Student: How does a binder grip a surface where greasy side chains lie among charges and the backbone of a strand?

Tutor: It has to cover the nonpolar patches while giving partners to any polar groups it buries. That is the problem on TusB, a sulfurtransferase complex subunit from Kushneria. Every structure and outcome we discuss is a model's prediction, with no assay behind it.

Student: The target sequence is MMADTIQLPAISSGATLHLLNRATHAHGTWEEMMRALGEQDPVLLIEDGVTSLIRPPKALMALGERLYVLEEDLQARGVTSLLFEIGAQRIDMQGFVLLTERCERIISWF

The starting nanobody is QVQLQESGGGLVQAGGSLRLSCAASGTDFSRDFFGWYRQAPGKERELVASILSSRYIGYADSVKGRFTISRDNAKNTVYLQMNSLKPEDTAVYYCAVLQIVSHRSEGRGRYWGQGTQVTVSS

Numbering each chain sequentially, where do they meet?

Tutor: The binder's CDR1, CDR2 and nearby framework face target helices carrying D73, M93, F96, V97 and T100. CDR3 runs along the target strand containing I106 and S108. Each step mutates the parent, meaning the best design so far.

Student: The first step is I57→V/R108→E/R110→E. In CDR2, I57 grazes target M93. In CDR3, R108 has no steady partner, and R110 hydrogen-bonds to the backbone of target T100. Is this a worse binder?

Tutor: Yes, it is predicted to bind worse, so the parent stays. The model cannot place it reliably. Two positive charges turn negative near target E101, which suggests repulsion, though no mutation is isolated.

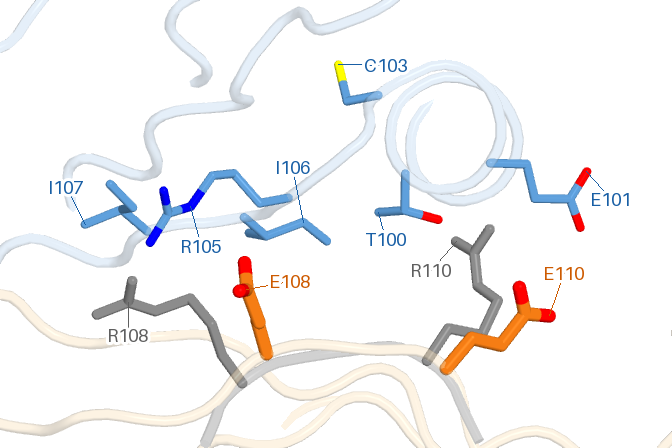
R108→E and R110→E near target T100, E101 and R105, with old side chains gray, new ones orange and target residues blue. Throughout, dashed lines are the polar contacts of just the one model drawn; the discussion ignores those that don't recur across predictions.

Student: Next is G58→Y in CDR2, where the glycine only brushes target M93. Does that strengthen, weaken or preserve binding?

Tutor: Strengthens, by this estimate, and it becomes the parent. The tyrosine rests against target Q94 and V97, and binder R110 gains a salt bridge to target E101. The ring probably covers helix surface that glycine leaves bare.

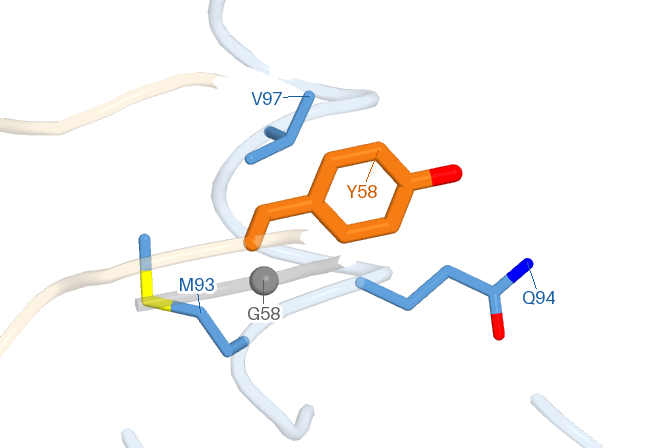
G58→Y beside target M93, Q94 and V97.

Student: Take F33→S/Y56→L/G107→S. F33 in CDR1 contacts target M93, F96, V97 and T100. Y56 in CDR2 touches target E47, L70 and M93 and hydrogen-bonds to D73. G107 in CDR3 skims target R105. Does affinity rise?

Tutor: No, predicted affinity falls sharply, and the variant is dropped. No reliable pose emerges. Removing two well-connected rings is the likely cause, but their shares cannot be separated.

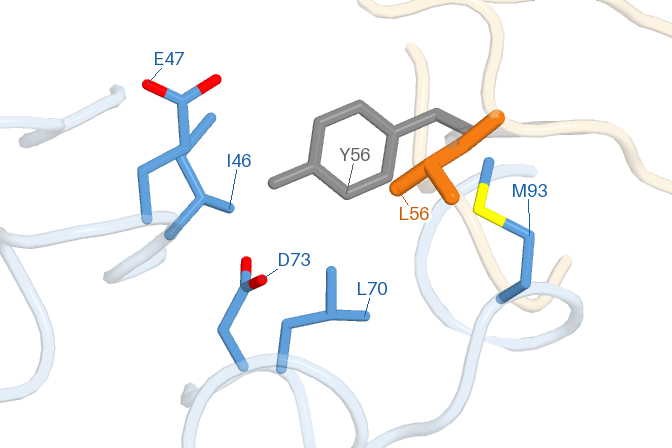
Y56→L overlaid on the parent's pose, near target E47, L70, D73 and M93.

Student: Would you expect Y58→N/V101→G/S102→T to help? Y58 lies on target Q94 and V97. In CDR3, V101 touches target I107 and pairs its backbone with I106 and S108, while S102 meets target F110.

Tutor: No, predicted engagement is about the same, so we keep the parent. N58 contacts target M93, Q94 and V97, and T102 still meets F110. G101 keeps both backbone pairings, suggesting that this position works mainly through its main chain.

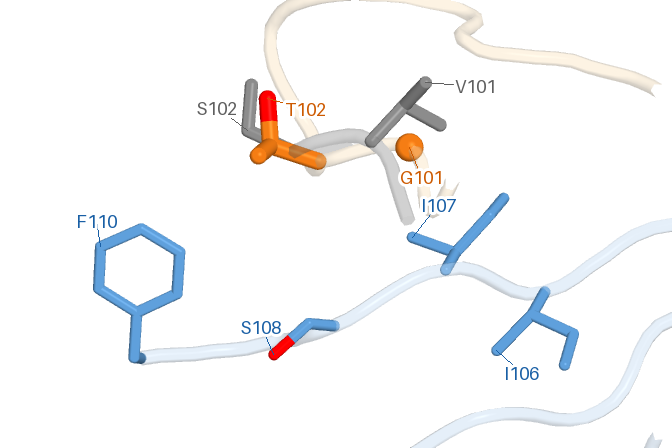
V101→G and S102→T along target I106, I107, S108 and F110.

Student: L98→N/Q99→D/I100→V all sit in CDR3. L98 touches target T100 and I106, Q99 grazes I106, and I100 reaches target L19, I106 and S108. Is binding worse?

Tutor: No, it is computed to be about the same, and the parent stands. N98 hydrogen-bonds to the backbone of target T100, D99 still grazes I106, and V100 keeps only I106. The new bond may offset the lost packing.

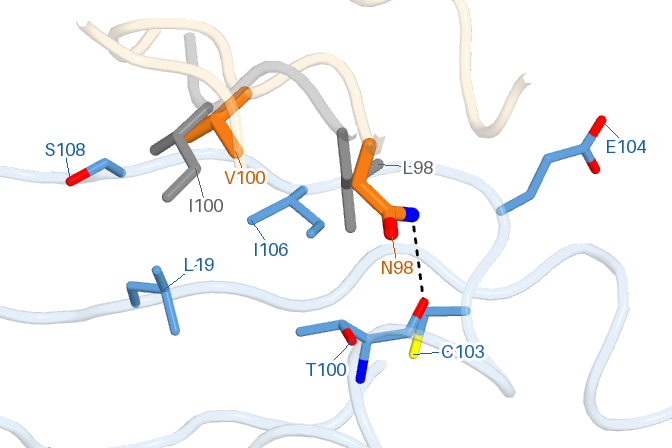
L98→N and I100→V near target L19, T100, I106 and S108.

Student: Now V101→A/H103→G/G107→P. V101 pairs with the target strand, and G107 skims target R105. H103, also in CDR3, touches target T29 and W109 and bonds backbone to backbone with S108. What is your estimate?

Tutor: Stronger predicted binding, so all three carry forward. A101 and G103 keep the backbone bonds, and P107 settles against target R105. Smaller side chains may ease the fit, and proline may stiffen the loop, but the credit belongs to the set.

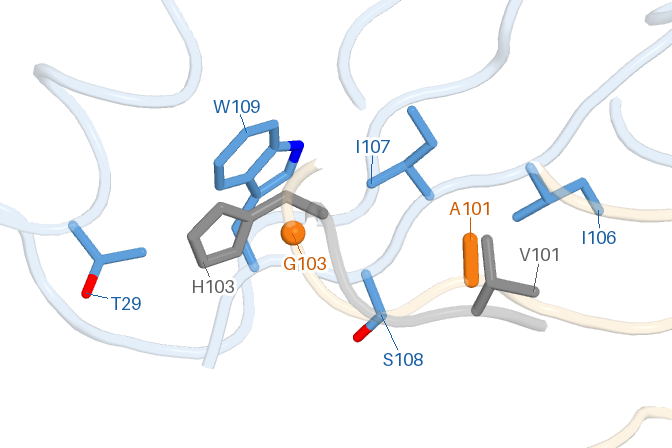
V101→A and H103→G by target T29, I106, S108 and W109.

Student: Is R55→S/Y56→S/S102→G a gain in affinity? R55 in CDR2 forms a salt bridge with target D73, though near the like charge of R77. Y56 bonds to target D73 and the E47 backbone and contacts L70 and M93. S102 meets target F110.

Tutor: No, the model predicts a large loss, and the parent remains. S55 just brushes target E72, S56 keeps only M93, and G102 hardly reaches F110. Both links to D73 vanish, probably because serine is too short to replace either residue.

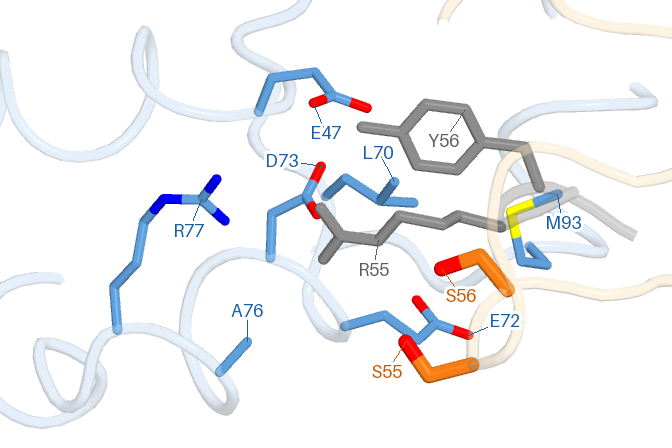
R55→S and Y56→S around target E47, L70, E72, D73 and M93.

Student: Should R31→K/L98→T/I100→M help? R31 in CDR1 leans on target F110, L98 on T100 and I106, and I100 on I106 and S108.

Tutor: No, it is expected to hinder engagement and is set aside. K31 only grazes target F110, while T98 and M100 each keep just I106. Thinner packing may be responsible, despite new bonds from binder R55 and Y56 to target E47.

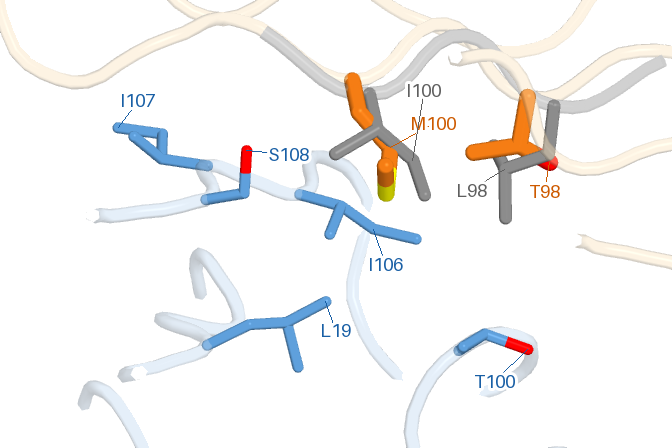
L98→T and I100→M near target T100, I106 and S108.

Student: In Y58→R/S105→N, Y58 now covers target M93, Q94 and V97, while S105 in CDR3 has no steady contact. Is this a worse binder?

Tutor: Yes, by prediction, so the parent holds. R58 keeps Q94 and V97 but loses M93, and N105 finds no partner. Binder Y56 also loses contacts with target E47 and D73. Since asparagine seems tolerated at 58, I suspect arginine's length or charge unsettles CDR2.

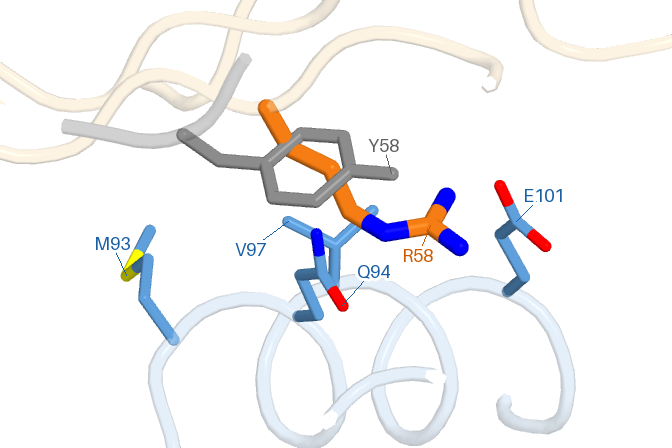
Y58→R by target M93, Q94, V97 and E101.

Student: What about I100→V/R104→G in CDR3? I100 touches target I106 and S108, and R104 has no lasting partner. Stronger, weaker or unchanged?

Tutor: Stronger, by this estimate, giving a new parent. V100 keeps I106, G104 brushes target W109, and binder F33 gains target L19, F96 and I106. Valine may make room for that ring, but it also appears in an earlier neutral set, so glycine may matter too.

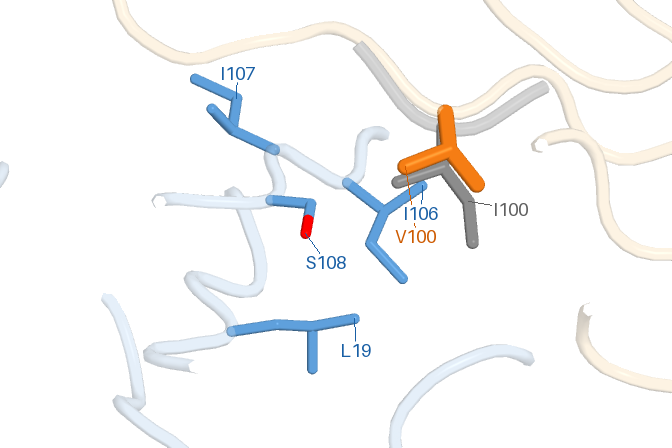
I100→V near target L19, I106 and S108.

Student: A101→I changes one residue, whose backbone pairs with target I106 and S108. Does affinity improve?

Tutor: No, computed affinity drops, and alanine stays. I101 keeps both pairings and touches target I107, but binder P107 loses its own contact with I107. The larger side chain may crowd out the proline, so an added contact need not be a gain.

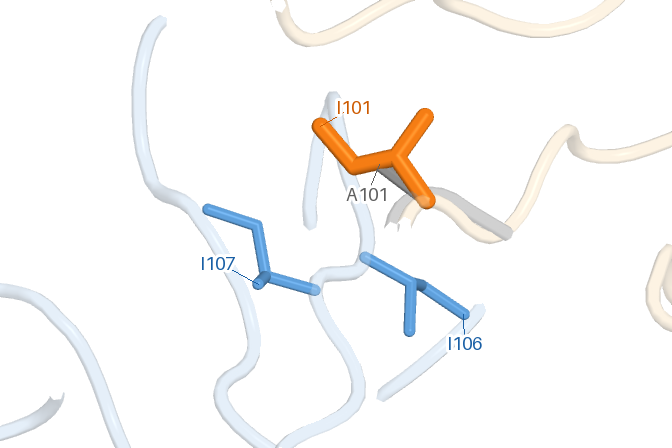
A101→I beside target I106 and I107.

Student: Would you expect L98→Y to help? The leucine now contacts only target I106.

Tutor: No, engagement seems unaffected in the model, and the parent is unchanged. Y98 touches target T100, E101 and I106 and hydrogen-bonds to the T100 backbone, while binder R110 loses its bond there. That looks like one donor replacing another.

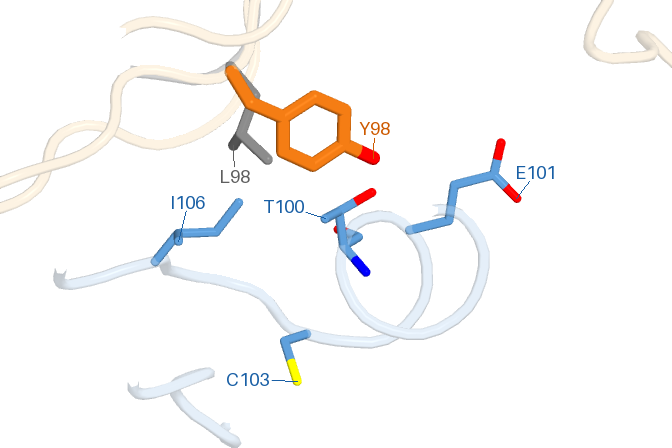
L98→Y among target T100, E101, C103 and I106.

Student: Then L98→H/Q99→D, with L98 against target I106 and Q99 just brushing it. Is binding worse?

Tutor: No, it is predicted to be better, and this becomes the parent. H98 keeps I106 and hydrogen-bonds to the backbones of target T100 and E104. Binder R110 adds a bond to the target E101 backbone. Neither asparagine nor tyrosine at 98 bonds to E104, so that reach may matter. D99 still only grazes I106, but I cannot exclude a contribution.

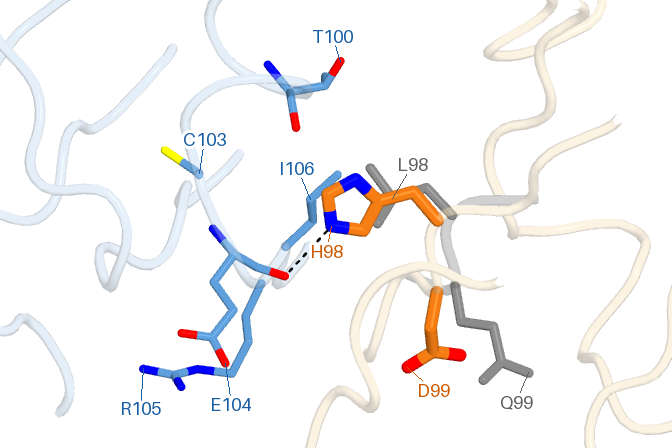
L98→H and Q99→D near target T100, E104, R105 and I106.

Student: H98→L/V100→E replaces that histidine and the valine touching target I106. What is your estimate?

Tutor: Predicted binding weakens greatly, with no dependable pose, so neither is kept. Leucine at 98 serves in earlier parents, which points to glutamate. It would put a charge among greasy target residues such as L19 and I106, where shedding water is costly.

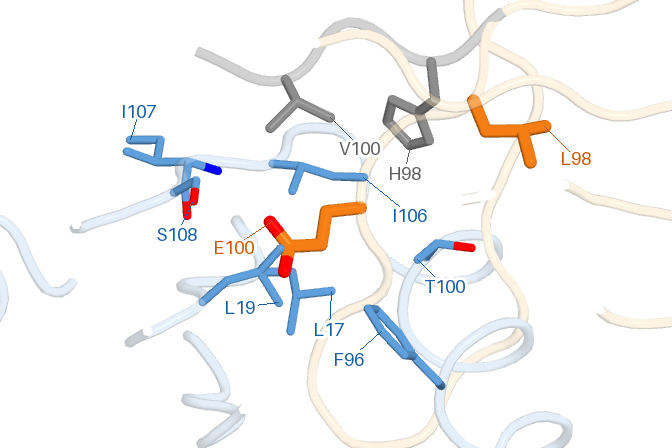
H98→L and V100→E overlaid on the parent's pose, near target L19, F96, T100 and I106.

Student: Is L52→V/G103→F a gain in affinity? L52 in CDR2 sits against target M93 and F96, and G103 pairs its backbone with target S108.

Tutor: No, predicted affinity is much lower, and the parent stays. V52 has no steady contact. F103 touches target T29 and W109 but loses the backbone bond. Valine seems too short, and the ring may pull CDR3 off the strand; either could dominate.

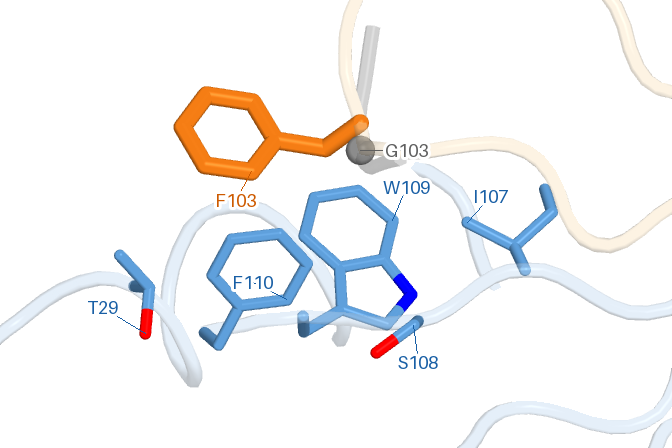
G103→F near target T29, S108 and W109.

Student: Should F33→L/Y56→L help? F33 contacts target L19, F96, T100 and I106. Y56 touches target I46, L70, M93 and F96 and hydrogen-bonds to E47 and D73.

Tutor: No, it should hinder binding, according to the model, and is discarded. L33 retains only T100, and L56 only M93. Leucine is greasy, but apparently lacks the breadth of these rings, and it has no hydroxyl for the acids.

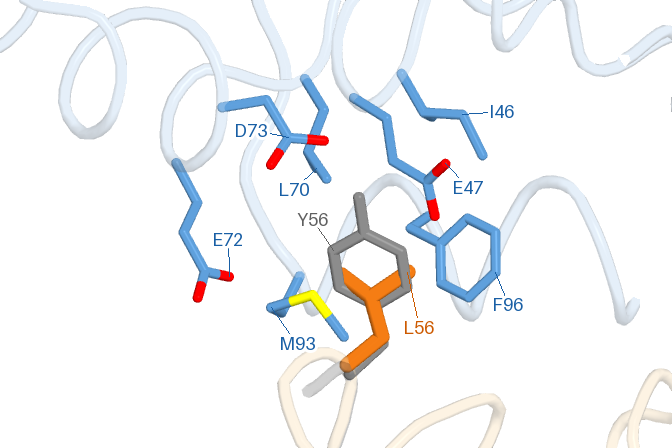
Y56→L amid target I46, E47, L70, D73, M93 and F96.

Student: I57→M alters a CDR2 residue that grazes target M93. Is this a worse binder?

Tutor: No, predicted binding is about the same, so isoleucine stays. Methionine also only brushes M93. Binder R55 loses its salt bridge to target D73, and Y56 its bond to E47, so the contacts do not fully explain the tie.

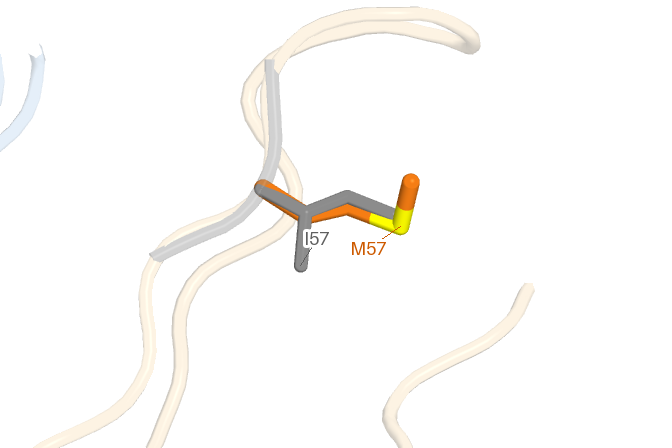
I57→M, with no target residue close enough to be drawn.

Student: Which design comes out best overall?

Tutor: The one carrying G58→Y/L98→H/Q99→D/I100→V/V101→A/H103→G/R104→G/G107→P. It has a confidently modelled interface and is predicted to bind far better than the start.

Its sequence is QVQLQESGGGLVQAGGSLRLSCAASGTDFSRDFFGWYRQAPGKERELVASILSSRYIYYADSVKGRFTISRDNAKNTVYLQMNSLKPEDTAVYYCAVHDVASGGSEPRGRYWGQGTQVTVSS

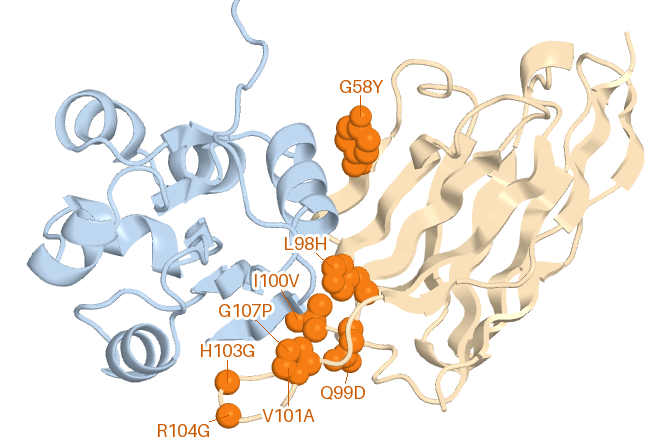
The final complex, with the target pale blue, the binder pale orange and side chains that differ from the start as orange spheres.

Student: So what does this target want from a binder?

Tutor: The predictions favor aromatic rings at binder 33 and 56: phenylalanine over target L19, F96 and I106, and tyrosine reaching from M93 to the acids E47 and D73. Around them, they favor leucine at 52, arginine at 55 facing those acids, and tyrosine at 58 over target Q94 and V97.

In CDR3, they favor histidine at 98 and arginine at 110 bonding to the target backbone around T100, with a compact nonpolar residue at 100. Small residues at 101 and 103 pair with the target strand, and proline at 107 rests on target R105 and I107.

They count against shrinking the rings or L52, acids at 100 or at 108 and 110, arginine at 58, and bulk at 101 or 103. Only the preferences for tyrosine over glycine at 58 and alanine over isoleucine at 101 rest on single mutations; the others are inferred from combinations.